# Mutating a nanobody against a minor tail protein

The target is a minor tail protein, or possibly one domain of it.

Target sequence: MADLHKRSVQEAVNLSVGGGWSVATVATHGGTSNTDTIHFSLDENTSQIGVYSAVELFFNFATSATDVTVGNDMILPAETLVFIAVPRGLGSTIVFNHLGKGSAGAVRIVEI

Starting nanobody: EVQLVESGGGLVQAGGSLRLSCVASGITIGNRPMAWYRQPPGNERDWVATIDIHRTLYADSVKGRFTVSRDNAKNTLYLQMNSLEPEDTATYYCWDQWDMIWGQGTLVTVSS

The predicted pose of the binder on its target:
């Protein structure tokens, strides 16, 4: 018999809040080159991040500080909170690499 | 008002060492994500090193030669540069991710 108490996407969100959200405020600067990529390392136990960016944000996850490749990496829409699973299978050190590509603005990251 | 002021640049022979300082005022740097970038003459700005809440990260070109650190009692971020090479010649900038503040830069010239 399925356990009806296990239906909660809401409980998953509440667990991250109940675990004490530690919000890091970083910024994307107005750099236009992939070499301006901003590197934010993640804790080895982080399984998900919540990301909000005031500007459109190009990003990747890698095992080291890795430049964003604007034509090949993912895009986070501006002014939208998105929750992204961390690819833990890559290794113990994972870096969230991001770049606003000419736009500067606040980026807020929570590790869950 | 928040300011970052870099110092410690100068002319040095290849193989030499320099320590750059970035003194913050108007804020307490604490464990903020901060970074060093550099702009070689006639070239785009490149990321050098980051210190964030978890660890330090380095560009491959400087790994093993450069060390980023901070001294919260002096509200100062440091970049220790050893085994300097002519390709390290650049203006070095301090970056505070929380307030989106760049320093004014300090010039490092490495002669052969």
């Amino acid at each position: 018999m399925a356990d009806l108490h296990k239906r909660s996407v809401q409980e998953a969100v509440n667990l991250s809040v109940g675990g004490g959200w530690s919000v890091a405020t970083v910024a994307t600067h107005g750099g236009t080159s992939n070499t301006d990529t901003i590197h934010f390392s993640l804790d080895e136990n982080t399984s998900q991040i919540g990301v909000y960016s005031a500007v459109e944000l190009f990003f990747n996850f890698a095992t080291s500080a890795t430049d964003v490749t604007v034509g090949n990496d993912m895009i986070l829409p501006a002014e939208t909170l998105v929750f992204i699973a961390v690819p833990r299978g890559l290794g113990s050190t994972i870096v969230f690499n991001h770049l606003g590509k000419g736009s500067a603005g606040a980026v807020r990251i929570v590790e869950i | 008002e928040v300011q970052l002021v870099e110092s410690g640049g100068g002319l040095v022979q290849a193989g030499g060492s320099l320590r750059l300082s970035c003194v913050a005022s108007g804020i307490t740097i604490g464990n903020r994500p901060m970074a060093w970038y550099r702009q070689p003459p006639g070239n785009e700005r490149d990321w050098v090193a980051t210190i964030d809440i978890h660890r330090t990260l380095y560009a491959d070109s400087v790994k093993g030669r450069f060390t980023v650190s901070r001294d919260n009692a002096k509200n100062t971020l440091y970049l220790q540069m050893n085994s300097l090479e002519p390709e390290d010649t650049a203006t070095y900038y301090c970056w505070d991710q929380w307030d989106m503040i760049w320093g004014q830069g300090t010039l490092v010239t490495v002669s052969s």

The target's site takes in the strand from T25 to H29, the strand from I38 to S41, the loops following each, and nearby A65, T93, V95 and E111. The binder starts with CDR3 against the first strand and CDR2 against the second. Residues are numbered sequentially along each chain, without an antibody numbering scheme.

Every structure and binding outcome here is computed, not measured. Each mutant is made from, and compared with, the incumbent, the best design up to that point.

## N31G, R55K and W98E

Might this triple mutant be expected to bind more poorly?

Result: No; it should bind better, and it becomes the incumbent.

In CDR3, W98 lay against target T25 and hydrogen-bonded to its backbone. E98 instead rests on V26 and makes a backbone hydrogen bond to T28. Binder Q97 also gains backbone pairing with T28, while binder Y37 and W95 let go of H29, suggesting that the loop reseats along the strand.

In CDR2, K55 trades arginine's hydrogen bonds to target S41 and L42 for one to T93. Position 31, in CDR1, has no lasting contact either way. No single mutation can be credited.

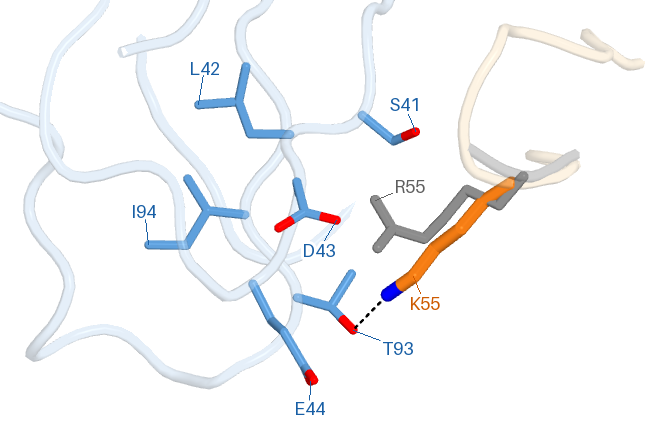
R55K near target S41, L42 and T93, with the old side chain gray, the new one orange and target residues blue. Each close-up shows one of several predicted models, with close polar atoms joined by dashes; only those that persist from model to model count as bonds in the text.

## D52E and E98D

Are D52E and E98D predicted to strengthen binding?

Result: No, predicted binding gets far weaker.

Binder D52, in CDR2, packs against target F40 and hydrogen-bonds to both the side chain and backbone of S41. The mutant has no reliable pose, so its contacts are unknown. Both mutations preserve charge, which suggests that side-chain length matters at one position or both.

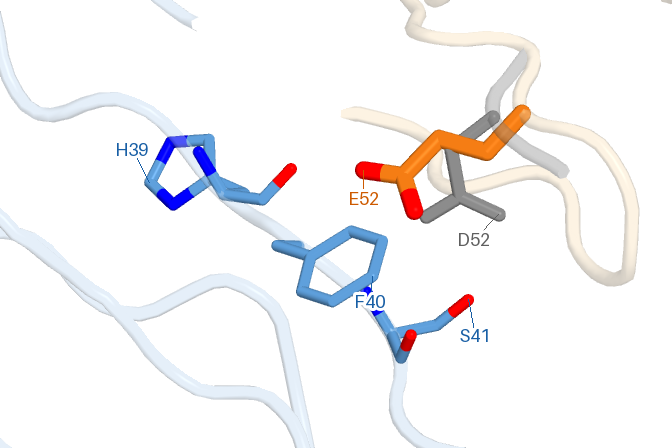
D52E overlaid on the incumbent's pose, near target H39, F40 and S41.

## P33K

Does the P33K mutant bind more tightly than the incumbent in the model?

Result: No; modelled binding is far weaker.

P33, in CDR1, sits against target T25. With lysine, no dependable complex emerges. A long, charged chain may fit poorly where the compact ring was, or CDR1 may need proline's rigidity.

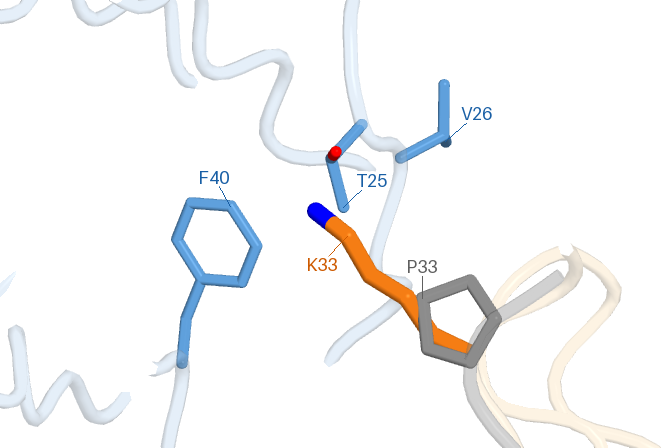
P33K overlaid on the incumbent's pose, near target T25, V26 and F40.

## K55G and E98L

In what direction, if any, would K55G and E98L move predicted binding?

Result: Sharply downward.

Glycine has no side chain to replace binder K55's contacts with target S41 and T93, and leucine removes the charge beside target V26. The mutant cannot be placed with confidence, and either mutation could be responsible.

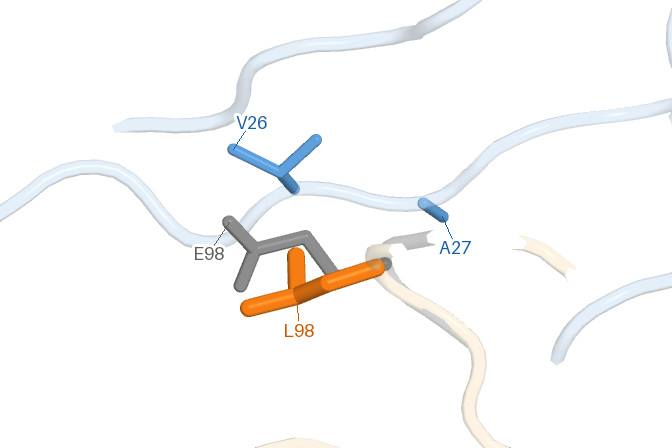
E98L overlaid on the incumbent's pose, near target V26 and A27.

## K55R and T56A

What do K55R and T56A do to predicted affinity?

Result: They raise it, and both are carried forward.

The restored arginine gives up lysine's hydrogen bond to target T93 but regains those to S41 and the L42 backbone. Its branched tip can serve several acceptors at once, a plausible advantage here. Binder position 56 has no steady contact before or after, though an indirect contribution remains possible.

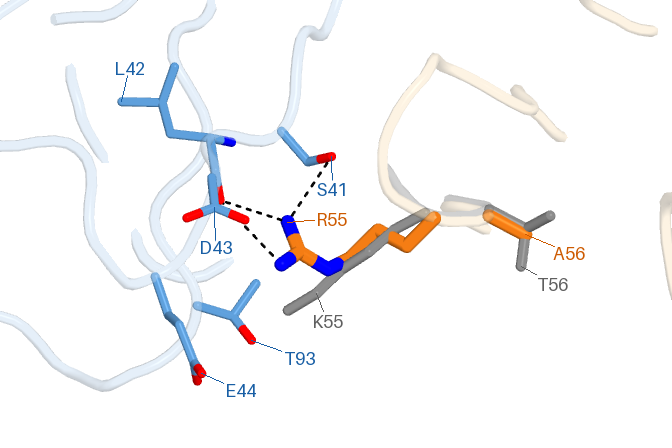
K55R and T56A near target S41, L42, E44 and T93.

## D99L

Might the D99L mutant be expected to bind more poorly?

Result: Yes, poorer binding is expected.

D99, in CDR3, only grazes target T28, and leucine finds no lasting partner. Elsewhere, binder I53 loses contact with F40 while binder Q97 gains I38. These shifts do not clearly explain the decline.

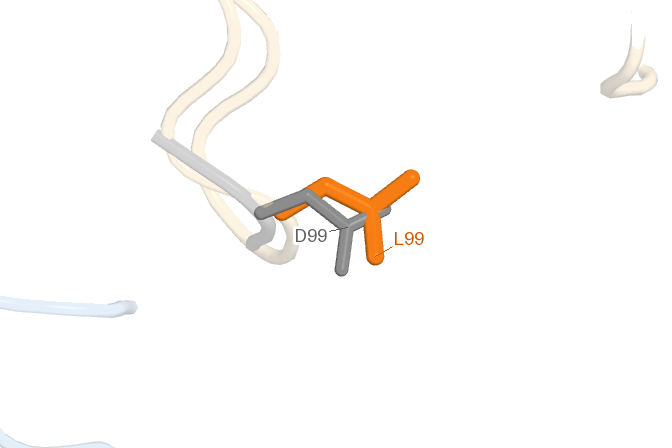
D99L, with no target residue close enough to be drawn.

## I53K

Is I53K predicted to strengthen binding?

Result: No, predicted binding gets far weaker.

I53, in CDR2, lies against the ring of target F40. Lysine puts a charge at this hydrophobic contact, a likely reason that the mutant has no convincing pose.

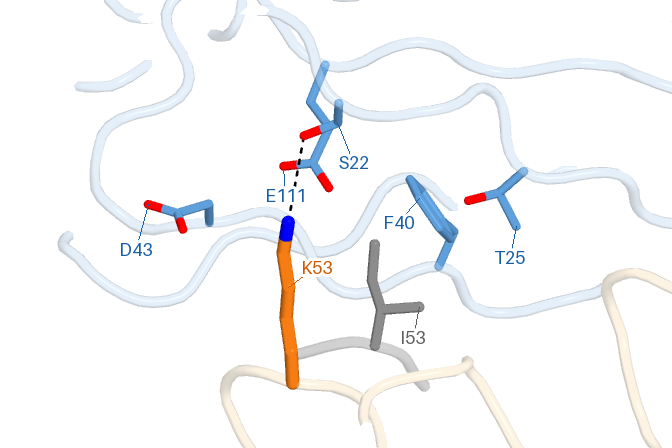
I53K near target T25, F40, D43 and E111.

## R55Y

Is the R55Y mutant modelled to bind more tightly than the incumbent?

Result: No; modelled binding is far weaker.

Tyrosine still packs against target S41 and T93, but arginine's hydrogen bonds to S41 and L42 disappear. Binder D52 and I53 also lose their packing on F40. Filling the space appears insufficient, and the polar contacts may help seat the rest of CDR2.

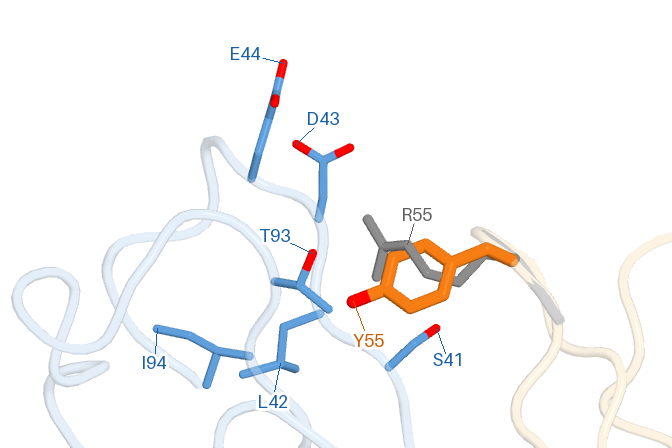
R55Y near target S41, L42, E44 and T93.

## D52S

Which way, if any, would D52S move predicted binding?

Result: Steeply downward.

Serine can hydrogen-bond, but it is shorter and uncharged, and probably cannot reproduce aspartate's double hold on target S41. This mutation alone leaves the binder without a trustworthy pose.

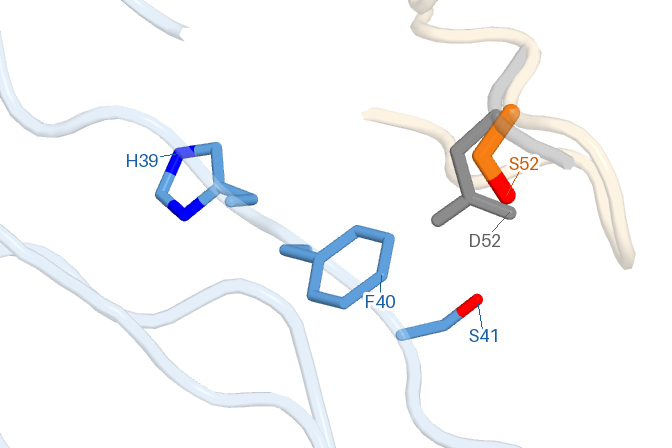
D52S overlaid on the incumbent's pose, near target H39, F40 and S41.

## M100R

What does M100R do to predicted affinity?

Result: It raises it, giving a new incumbent.

In CDR3, arginine lies along target T28, H29 and G30, just as methionine did, and binder Q97 gains contact with I38. Arginine's long stem and polar tip may suit this fairly polar stretch, but the similar contacts leave the reason uncertain.

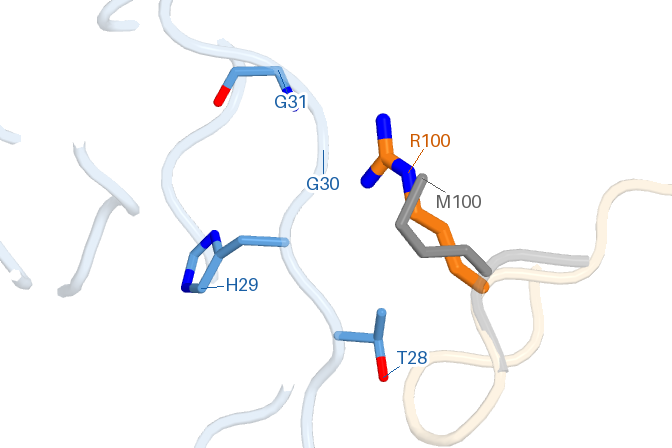
M100R near target T28, H29, G30 and G31.

## T50N and H54F

Might T50N with H54F be expected to bind more poorly?

Result: Yes, much poorer binding is expected.

In CDR2, T50 merely brushes target H39, whereas H54 nestles among F40, L42, D43 and E111 and hydrogen-bonds to E111. Phenylalanine cannot make that bond. This may explain the lack of a reliable pose, though T50N could contribute.

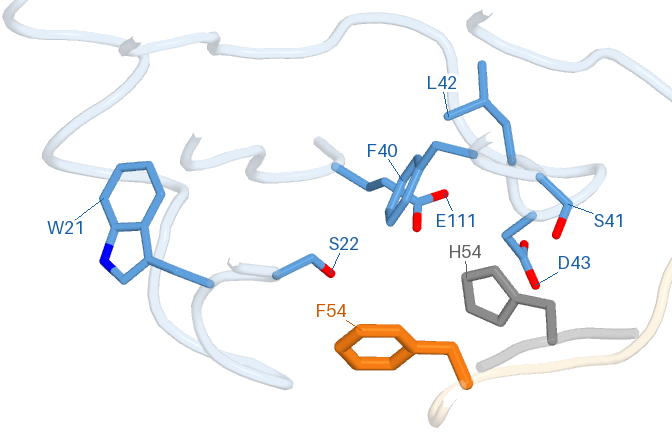
H54F near target F40, L42, D43 and E111.

## D52Y, L57N and E98T

Are these mutations predicted to strengthen binding?

Result: No, predicted binding gets far weaker.

Tyrosine replaces the small acid at target S41, asparagine replaces the CDR2 leucine covering H39, S41 and V95, and threonine shortens the residue beside V26. No credible pose remains, and the effects cannot be separated.

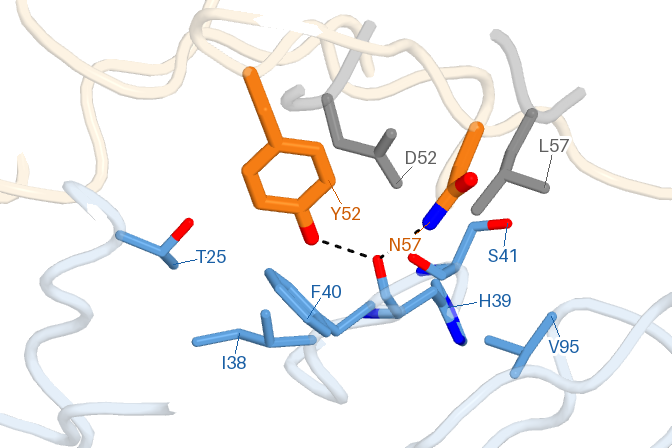
D52Y and L57N near target H39, F40, S41 and V95.

## R55S and R100K

Does this double mutant bind more tightly than the incumbent in the model?

Result: No; modelled binding is far weaker.

In this incumbent, binder R55 also forms a salt bridge with target E44, which serine cannot replace. Lysine keeps the charge at binder position 100, but the mutant's placement is too uncertain to show whether it could stand in for arginine.

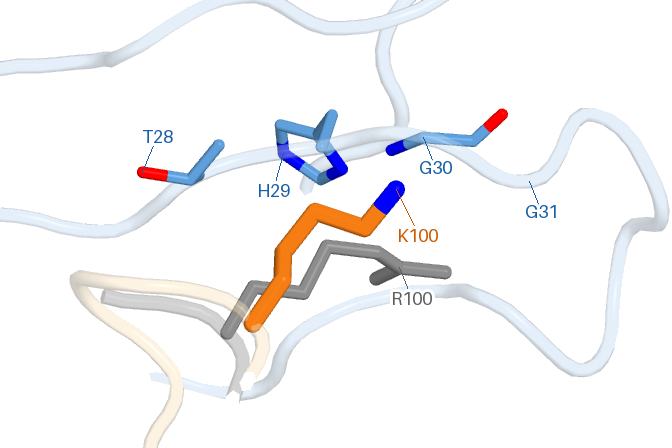
R100K near target T28, H29, G30 and G31.

## Q97R and R100M

Where would Q97R and R100M move predicted binding?

Result: Far downward.

Binder Q97 hydrogen-bonds to the target V26 backbone, pairs with the T28 backbone and packs against A27 and I38. The mutant has no dependable pose. Since earlier incumbents accommodated M100, suspicion falls mainly on Q97R, which may crowd this spot.

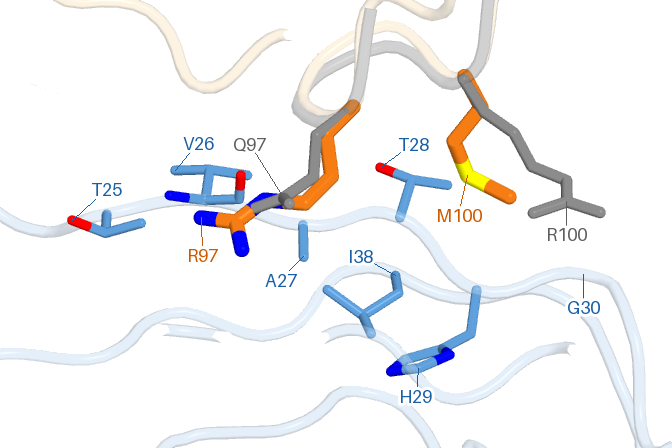
Q97R and R100M overlaid on the incumbent's pose, near target V26, A27, T28 and I38.

## R55G, E98L and R100M

What does this combination do to predicted affinity?

Result: It reduces it greatly.

Binder position 55 loses the side chain that reached target S41, L42 and E44, position 98 loses its charge, and position 100 reverts. As with the earlier pairing of G55 and L98, no convincing complex forms.

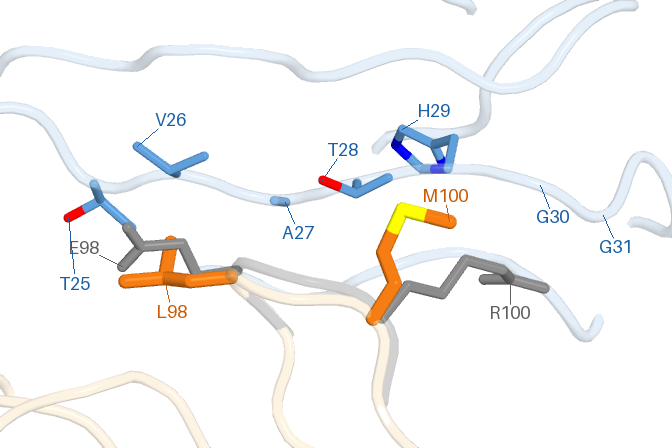
R100M and E98L overlaid on the incumbent's pose, near target V26, T28, H29 and G30.

## R100S

Might the R100S mutant be expected to bind more poorly?

Result: Yes, it should bind less well.

Serine keeps contact with target T28 but no longer reaches H29 or G30. Both methionine and arginine span that stretch, so length appears useful.

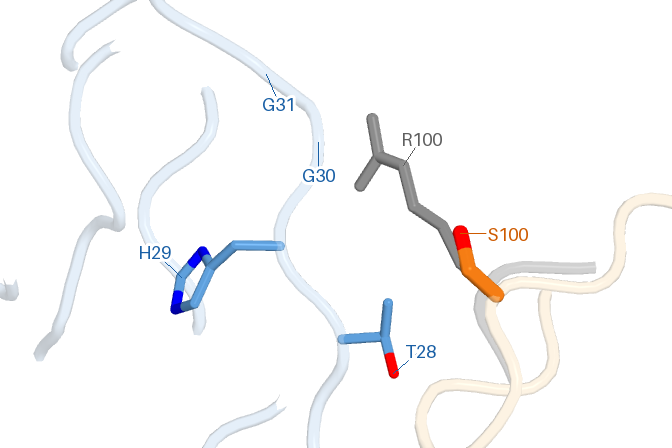
R100S near target T28, H29, G30 and G31.

## D52F and R100H

Are D52F and R100H predicted to strengthen binding?

Result: No, predicted binding gets far weaker.

Phenylalanine cannot make aspartate's hydrogen bonds to target S41, and histidine has less reach than arginine along T28 to G30. The pose is unresolved, as with every other replacement of binder D52, though R100H may share the blame.

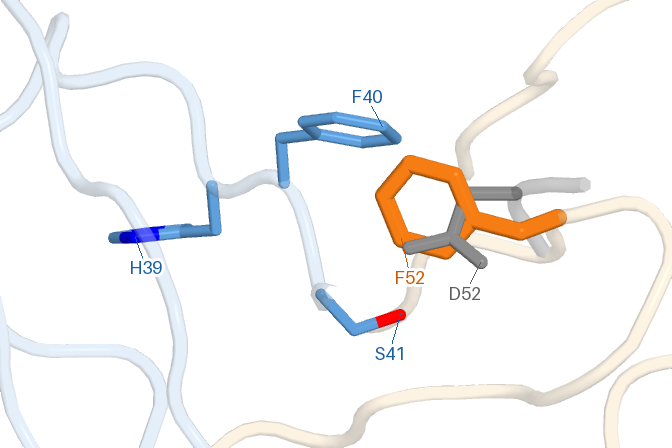
D52F overlaid on the incumbent's pose, near target H39, F40 and S41.

## T50V and I53V

Is this mutant modelled to bind more tightly than the incumbent?

Result: No; modelled binding is far weaker.

T50V swaps a hydroxyl for a methyl near target H39, and I53V trims a carbon from the contact with F40. No reliable pose survives. The fit may be exacting, but the contacts hardly explain so large an effect.

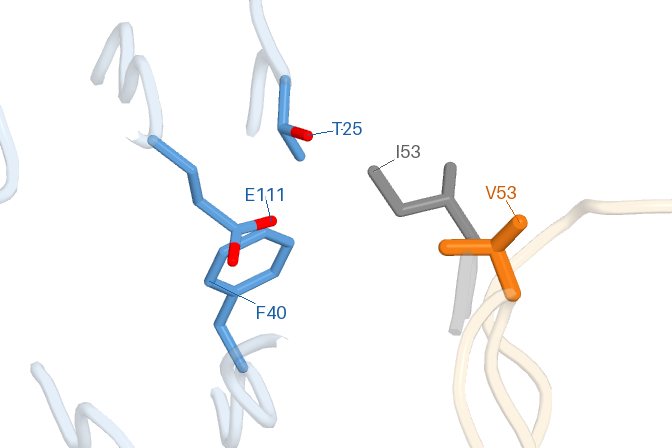
I53V near target T25, F40 and E111.

## What this target wants from a binder

The best design overall is the M100R mutant, which differs from the start by N31G, T56A, W98E and M100R. It is predicted to bind far better than the starting nanobody, with moderate confidence in its interface.

Final sequence: EVQLVESGGGLVQAGGSLRLSCVASGITIGGRPMAWYRQPPGNERDWVATIDIHRALYADSVKGRFTVSRDNAKNTLYLQMNSLEPEDTATYYCWDQEDRIWGQGTLVTVSS

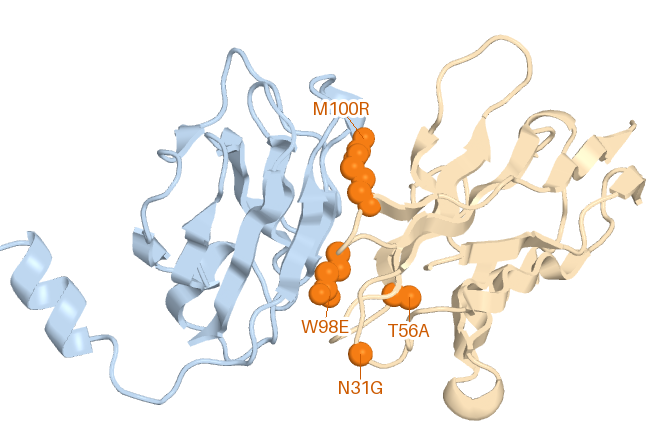
The final complex, with the target pale blue, the binder pale orange and side chains that differ from the start as orange spheres.

In CDR2, the predictions favor a short acid, D52, at target S41, a hydrophobic I53 against F40, and arginine at 55 reaching S41, L42 and E44. They also support keeping H54 for its hydrogen bond to target E111 and L57 over H39 and V95, although these were only changed alongside other positions.

In CDR3, the favored designs have Q97 and E98 running along target V26 to T28, held partly through the backbone, and a long side chain at 100, preferably arginine, spanning T28 to G30. Binder P33 on T25, W95 on I38, and framework W47 on H39 and A65 complete the interface.

The predictions argue against lysine at binder positions 33 or 53, replacing D52, tyrosine at 55, leucine at 99 and serine at 100. Even conservative swaps fare badly in some pairs, so chemical similarity is no guarantee of a fit.